# Fitting a nanobody to a Guyparkeria DUF192 protein

A tryptophan, with its broad aromatic ring, sits in a loop of our target, a DUF192 domain-containing protein from Guyparkeria. The binder is a nanobody with three variable loops, CDR1 to CDR3, on a supporting framework. Nothing here is measured: all structures and outcomes come from computation.

Target sequence: MWLGGERFQVELATTPTSRQRGLMHRPPLADNQGMLFIYPDEAPRSFWMKNVSFAIDILYLDADWRLVQRHESVPPCRRDPCPGYPSDAAARYVLELSAGTASRLSLERGTQIDPPVPVDAPKKKAPD

Starting nanobody: EVQLVESGGGLVQPGGSLRLSCAASGYTSSINGMGWYRQAPGKGREFVAAISRSGGTNYADSVKGRFTISRDNSKNTVYLQMNSLRAEDTAVYYCAAQTDGNGGLVYWGQGTQVTVSS

Backbone model:
Amino acid sequence: MWLGGERFQVELATTPTSRQRGLMHRPPLADNQGMLFIYPDEAPRSFWMKNVSFAIDILYLDADWRLVQRHESVPPCRRDPCPGYPSDAAARYVLELSAGTASRLSLERGTQIDPPVPVDAPKKKAPD
Amino acid sequence: EVQLVESGGGLVQPGGSLRLSCAASGYTSSINGMGWYRQAPGKGREFVAAISRSGGTNYADSVKGRFTISRDNSKNTVYLQMNSLRAEDTAVYYCAAQTDGNGGLVYWGQGTQVTVSS
Repeated sequence: MWLGGERFQVELATTPTSRQRGLMHRPPLADNQGMLFIYPDEAPRSFWMKNVSFAIDILYLDADWRLVQRHESVPPCRRDPCPGYPSDAAARYVLELSAGTASRLSLERGTQIDPPVPVDAPKKKAPD
Repeated sequence: EVQLVESGGGLVQPGGSLRLSCAASGYTSSINGMGWYRQAPGKGREFVAAISRSGGTNYADSVKGRFTISRDNSKNTVYLQMNSLRAEDTAVYYCAAQTDGNGGLVYWGQGTQVTVSS
């Protein structure tokens, strides 16, 4: 997907299981990598950093792909229960990026995000 | 569906105490954890304290030693004992319940105002 004129490779989390796992037990994201969580509904969300060993930016998007909340440079969780980082507003998509990316690209509340495009083919497209 | 009702907010002098309550009802067997968040004017909602189903607790650094989260296992009710209150604790306090792991549904109460003023 394209953010601030730069191409990012994002992993999609589209099922209850993949969304629950998220970035758990993963190595740190590269500067051009992220994870996009896709929900069937628009609702208040809260993310935590359980079993995520590196800092990230958490961006909450409404059904129109508008950024409604962000949490920048969210640290790893050291003690259960982990703190939640809420969307405050209803969100349908959540984008996790390497820490500091949102500020670097000026991704602020109200920013319109372009929906993801498929990676280069010959592969069949999957629904987002 | 889960409903959360907060109570116990009010006006208190610096150094005073308040005890907030949050009662959960509905499909409460799905709740994995409950906690308290607060929102001061012009700021986002910030974490205050959480308690897990197993009884583990976590606190924001700004409230450690002053606030205590607890729960009544039989009543699906979570309490926040707030001692040694300061002006910077002034906020709307929200109860939250999370039914899934990371990124799942979160339920919010309506909020209760806590004002610390001399």

Numbering runs sequentially along each chain, without an antibody scheme. Every swap is in the binder, and each round is made from, and compared with, the best design so far.

## Round 1: N58S, G101S, N102S

Problem: With these swaps, is the binder predicted to attach better?

Solution: No, less well. Asn58 in CDR2 hydrogen-bonds to the backbone of target Pro81, and Asn102 in CDR3 to that of target Trp48, a residue Gly101 only grazes. Serine has a shorter reach, but the variant's placement is too uncertain to show which swap matters.

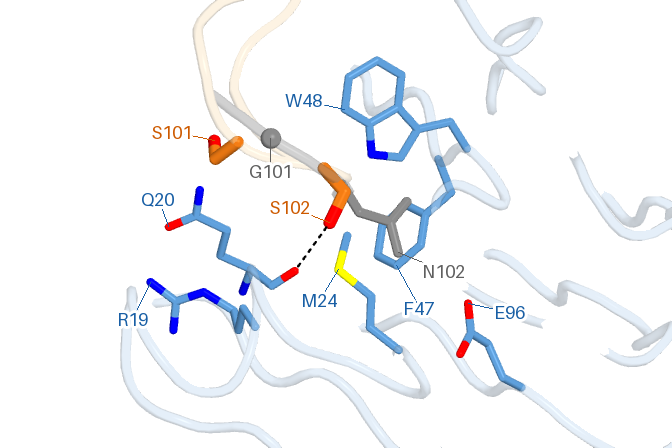
N102S and G101S near target Gln20, Met24 and Trp48, with old side chains gray, new ones orange and target residues blue. Only one of the repeated predictions is pictured each time, with dashes for its possible hydrogen bonds; the description keeps to bonds found in a majority of the models.

## Round 2: N58M, G103F, G104L

Problem: What is the predicted effect on complex formation?

Solution: It is disfavoured. Methionine lacks Asn58's hydrogen-bonding amide, and two CDR3 glycines that skim target Tyr39, Ser46 and Phe47 become bulky. Crowding is plausible, though no reliable pose confirms it.

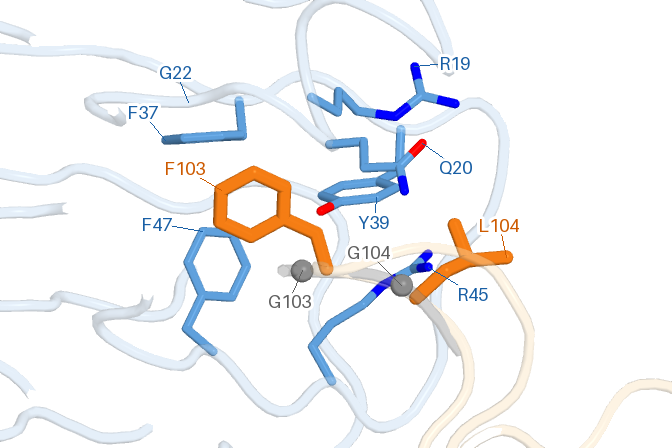
G103F and G104L, overlaid on the earlier pose, near target Tyr39, Arg45 and Phe47.

## Round 3: S52G

Problem: How does predicted binding strength respond?

Solution: It is about the same, so Ser52 stays. This CDR2 side chain rests against target Pro81 and seems dispensable, although the glycine variant's position is uncertain.

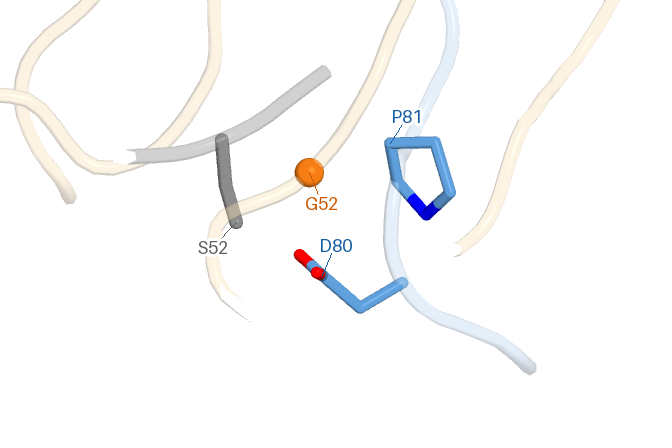
S52G beside target Asp80 and Pro81.

## Round 4: G56L, N58W, N102W

Problem: Do these swaps favour or disfavour predicted binding?

Solution: They disfavour it. Leucine adds bulk in CDR2 near target Pro81, and tryptophans replace the asparagines bonded to the backbone of target Pro81 and Trp48. Without a dependable pose, poor fit is only a guess.

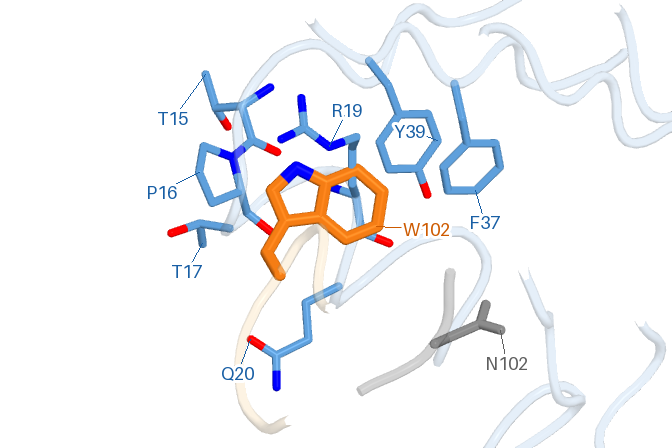
N102W, overlaid on the earlier pose, near target Arg19, Gln20 and Tyr39.

## Round 5: I51V, G104E, L105T

Problem: Should we expect this variant to be a downgrade?

Solution: Yes, a predicted downgrade. Ile51 in CDR2 only brushes target Pro81, Gly104 brushes target Ser46, and Leu105 has no lasting partner. These faint contacts do not explain the loss, and the new pose is unclear.

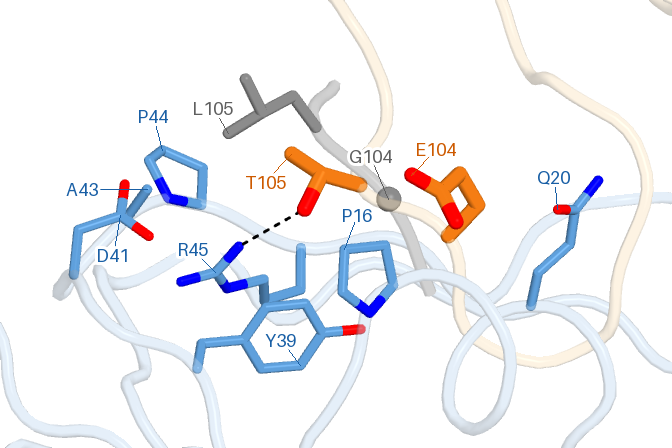
G104E and L105T near target Tyr39, Asp41 and Arg45.

## Round 6: G56V

Problem: Which way does predicted binding move?

Solution: Downward. Gly56 hardly meets target Pro81, and the variant has no trustworthy pose. Glycine permits backbone turns that branched valine resists, so the cost may lie in CDR2's shape.

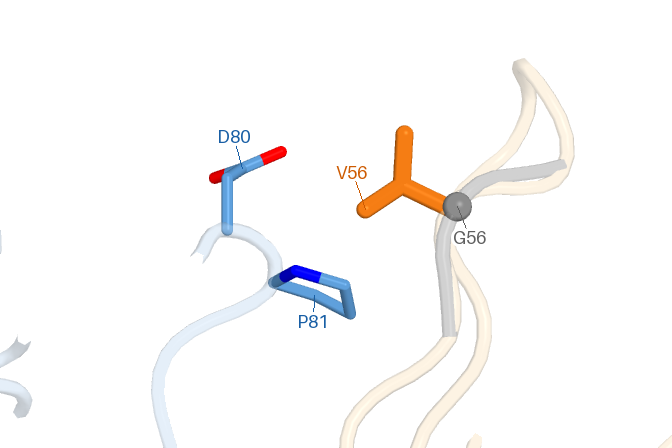
G56V, overlaid on the earlier pose, beside target Asp80 and Pro81.

## Round 7: G33R

Problem: Does the modelled binder attach better with G33R?

Solution: Yes, it attaches better, and the swap is kept. Gly33 in CDR1 has no steady partner. Arginine lies against target Trp48 and Pro81 and hydrogen-bonds to the backbone of target Cys82. Its length and polar tip probably let it bridge two target loops. Framework Tyr37 also moves its hydrogen bond from target Gly84 to Ser46.

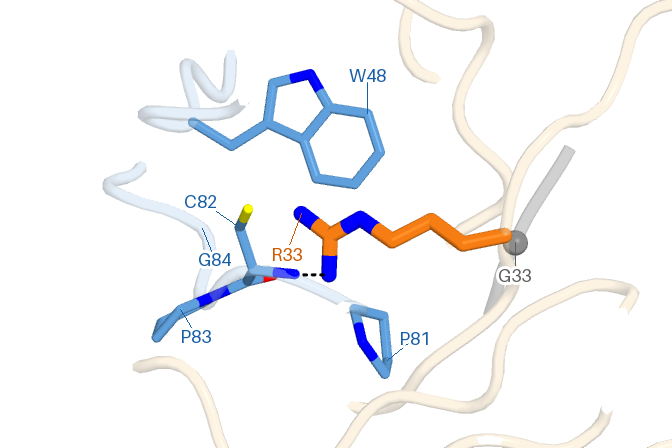
G33R among target Trp48, Pro81 and Cys82.

## Round 8: S52D

Problem: What do you predict for complex formation?

Solution: It is predicted to be strongly disfavoured. Ser52 sits against target Pro81, and aspartate brings a negative charge near target Asp80. With no credible pose for the variant, the cause remains open.

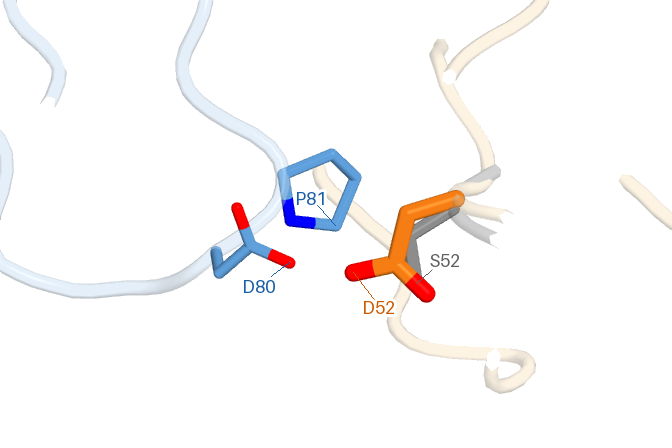
S52D, overlaid on the earlier pose, beside target Asp80 and Pro81.

## Round 9: N102L

Problem: What happens to computed binding strength?

Solution: It decreases. Asn102 now hydrogen-bonds to target Glu96 and to the backbone of target Leu23 and Trp48. Leucine's side chain cannot make such bonds, which may explain the drop, though its placement is unresolved.

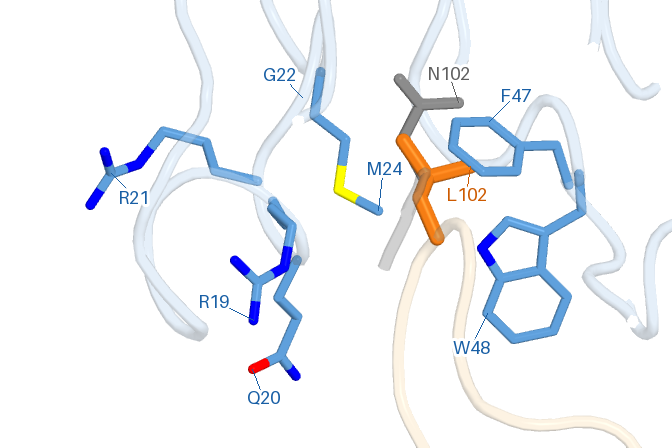
N102L near target Gln20, Met24 and Trp48.

## Round 10: L105R

Problem: Is L105R expected to favour binding or disfavour it?

Solution: The prediction favours it, and Arg105 is carried forward. Where leucine has no stable contact, this CDR3 arginine forms a salt bridge with target Asp41 and leans on target Ala43, suggesting a useful charge match. The loop's contacts also shift: Gln98 and Asn102 settle against target Trp48, while Asp100 leaves target Gln20 and Lys50.

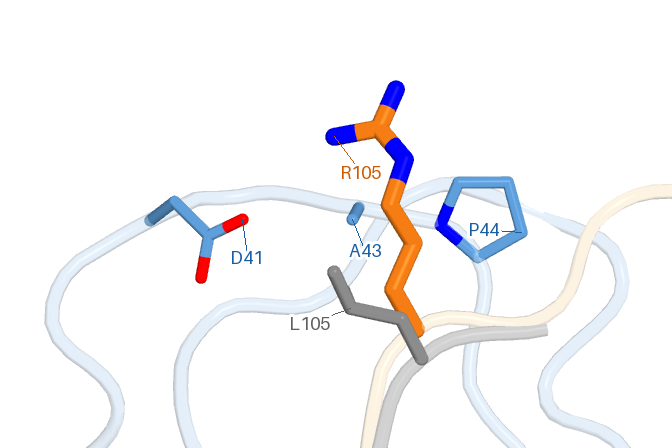
L105R near target Asp41, Ala43 and Pro44, with the old binder overlaid on the new pose.

## Round 11: R33L, N58S, Q98D

Problem: Is this a predicted downgrade from the best design so far?

Solution: Yes, a large one. Leu33 touches target Pro81 but loses arginine's hold on target Trp48 and Cys82. Ser58 keeps the backbone bond to target Pro81 but not to Arg79. In CDR3, Asp98 gives up glutamine's bond to target Ser46 and its contact with Trp48. All three side chains are shorter, and any could contribute.

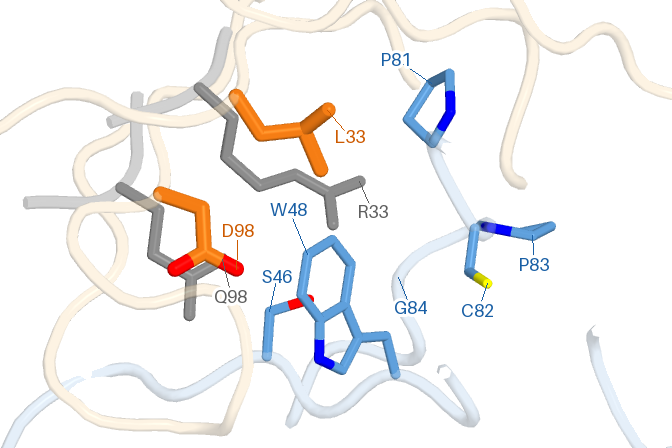
R33L and Q98D near target Ser46, Trp48, Pro81 and Cys82.

## Round 12: N102L

Problem: With Arg105 present, where does N102L move predicted binding?

Solution: It stays roughly flat, and Asn102 remains. Leucine loses the bond to target Trp48's backbone but still lies against that residue. Asn102 already lacks most of its round 9 hydrogen bonds, so there may be less to lose.

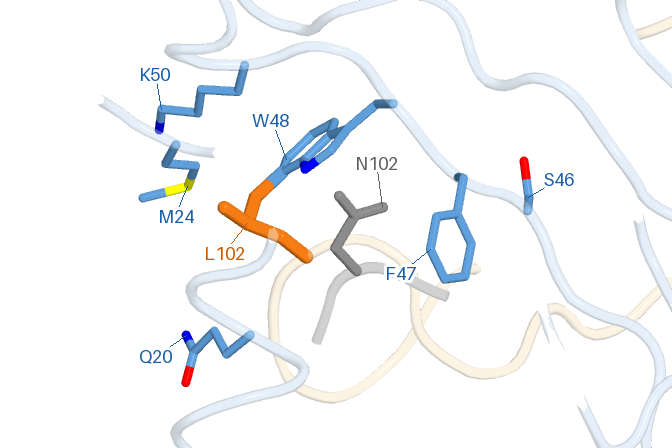
N102L near target Phe47 and Trp48.

## Round 13: D100H

Problem: Should we expect the binder to attach better?

Solution: No, it is predicted to attach about as before, and the swap is set aside. Asp100 in CDR3 only grazes target Trp48, and histidine finds no steady partner, so little is probably at stake.

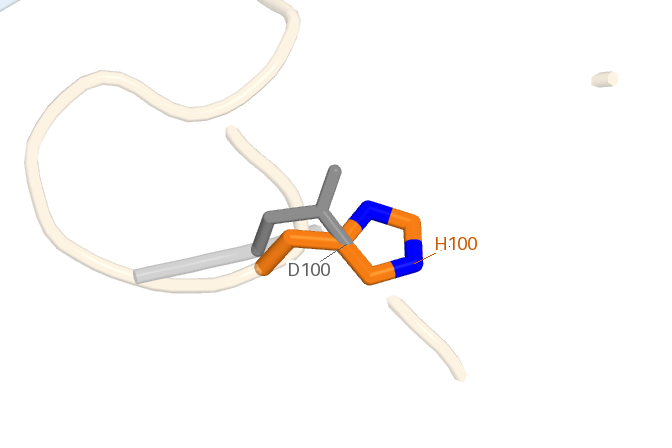
D100H, with no target residue close enough to draw.

## Round 14: S52D

Problem: On the design carrying Arg105, what is the predicted outcome for complex formation?

Solution: It is favoured, and Asp52 is kept. Aspartate rests on target Pro81 just as serine does. Elsewhere, Asn58 gains contact with target Arg79, and the binder's framework Arg45 with target Asp88. The local contact does not explain the reversal from round 8; the swap's effect apparently depends on the rest of the binder.

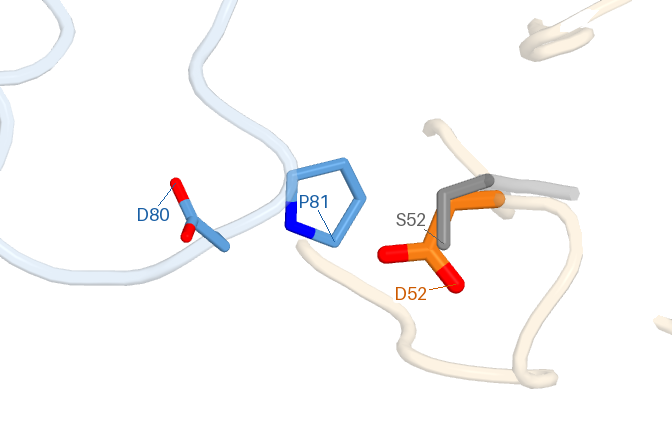
S52D beside target Asp80 and Pro81.

## Round 15: R33N, I51L, V106P

Problem: What is the impact on predicted binding strength?

Solution: It falls sharply, leaving no reliable pose. Asparagine may be too short to match Arg33's reach to target Trp48 and Cys82. Val106 in CDR3 pairs backbone to backbone with target Pro44, and proline has no backbone NH to offer. Ile51 only brushes target Pro81. No swap can be singled out.

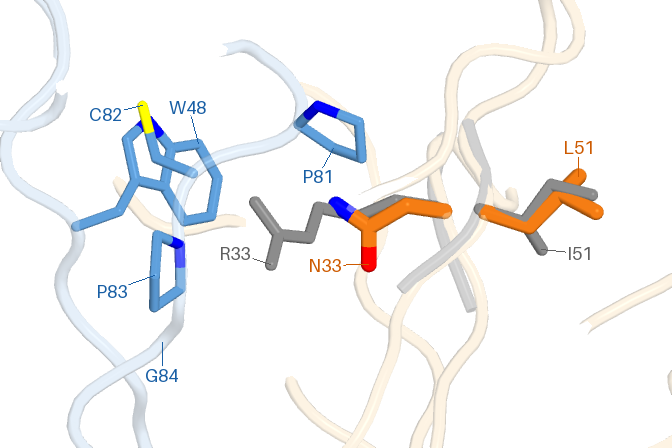
R33N and I51L, overlaid on the earlier pose, near target Trp48, Pro81 and Cys82.

## Round 16: N58H, D100G, V106S

Problem: Does the prediction favour or disfavour binding?

Solution: It strongly disfavours it. His58 keeps target Pro81 and adds Pro83 but loses Arg79, while Gly100 gives up a faint touch on target Trp48. Ser106 keeps the backbone pairing and adds hydrogen bonds, yet no longer sits against target Ser46. Binder Arg45 even gains a salt bridge with target Asp88, so extra polar contacts need not mean a better design.

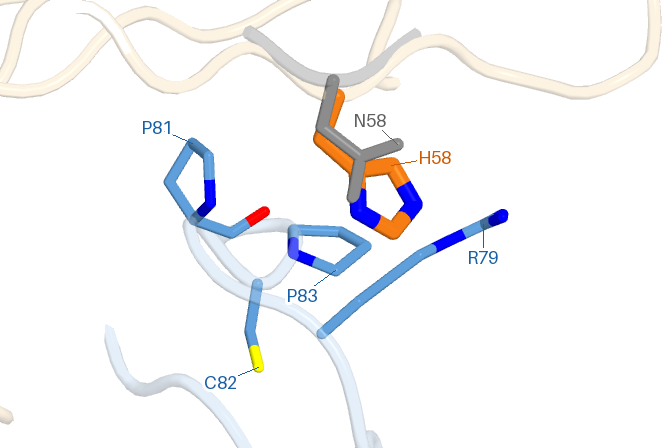
N58H near target Arg79, Pro81 and Pro83.

## Round 17: I51L, D100G, N102S

Problem: Does this variant count as a predicted downgrade?

Solution: No, an upgrade, and all three swaps are kept. Leu51 and Gly100 stay marginal to target Pro81 and Trp48, respectively. Ser102 preserves the backbone bond and packing at target Trp48 while releasing target Gln20 and Phe47. The contacts do not explain the gain, and no swap earns individual credit.

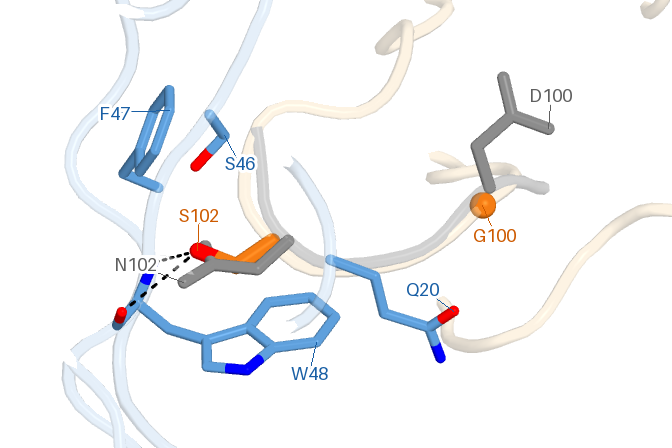
N102S and D100G near target Gln20, Phe47 and Trp48.

## Round 18: L51V, G103S, V106S

Problem: In which direction does computed binding go?

Solution: Steeply downward, with no dependable pose. Leu51 scarcely touches the target, but Gly103 and Val106 use their backbones to bond with the target's Pro44 to Ser46 stretch. Adding a side chain at 103 or losing valine's nonpolar bulk could disturb that fit.

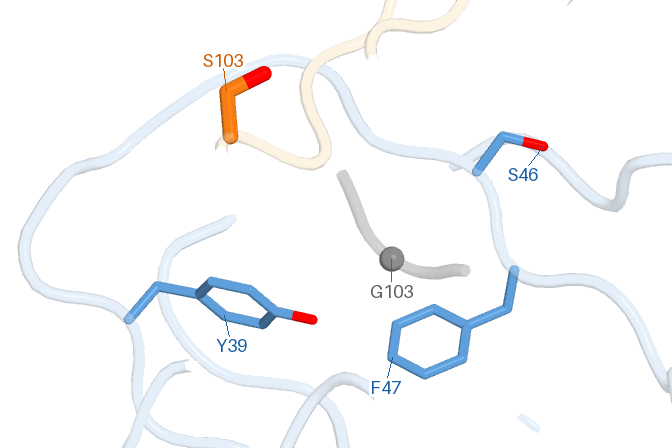
G103S, overlaid on the earlier pose, near target Tyr39, Ser46 and Phe47.

## What this target wants from a binder

The best design comes from round 17 and carries G33R, I51L, S52D, D100G, N102S and L105R. It is predicted to bind far better than the start, with moderate confidence in its interface.

Final nanobody: EVQLVESGGGLVQPGGSLRLSCAASGYTSSINRMGWYRQAPGKGREFVAALDRSGGTNYADSVKGRFTISRDNSKNTVYLQMNSLRAEDTAVYYCAAQTGGSGGRVYWGQGTQVTVSS

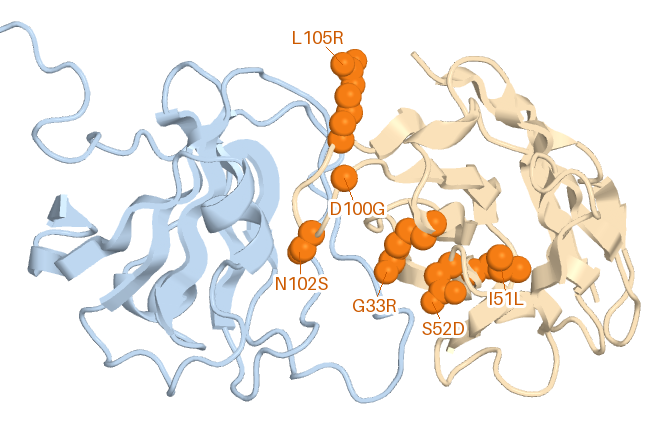
The whole final complex, with the target pale blue, the binder pale orange and side chains that differ from the start as orange spheres.

The predictions favour a binder that holds two target loops, largely through their backbones. Long, polar-tipped Arg33 links them at target Trp48 and Cys82.

Along the target's Ala43 to Trp48 stretch, they favour hydrogen-bonding Gln98 and Ser102, tiny Gly103 and nonpolar Val106. Arg105 helps too, although the final model shows only its packing on target Ala43, without the salt bridge.

Along the proline-rich stretch from target Arg79 to Pro86, Asn58's amide bonds to the backbone, binder Ala50 and Asp52 meet target Pro81, and the framework aromatics Tyr37, Phe47 and Trp108 cover target Pro83, Gly84 and Pro86.

The predictions discourage bulk at binder Gly56. They also argue against shortening Arg33 or replacing Asn58, Gly103, Gly104 or Val106, though those swaps are only tested in combinations. At binder positions 52 and 102, the same swap fares differently as the design changes, so judge each in its current setting.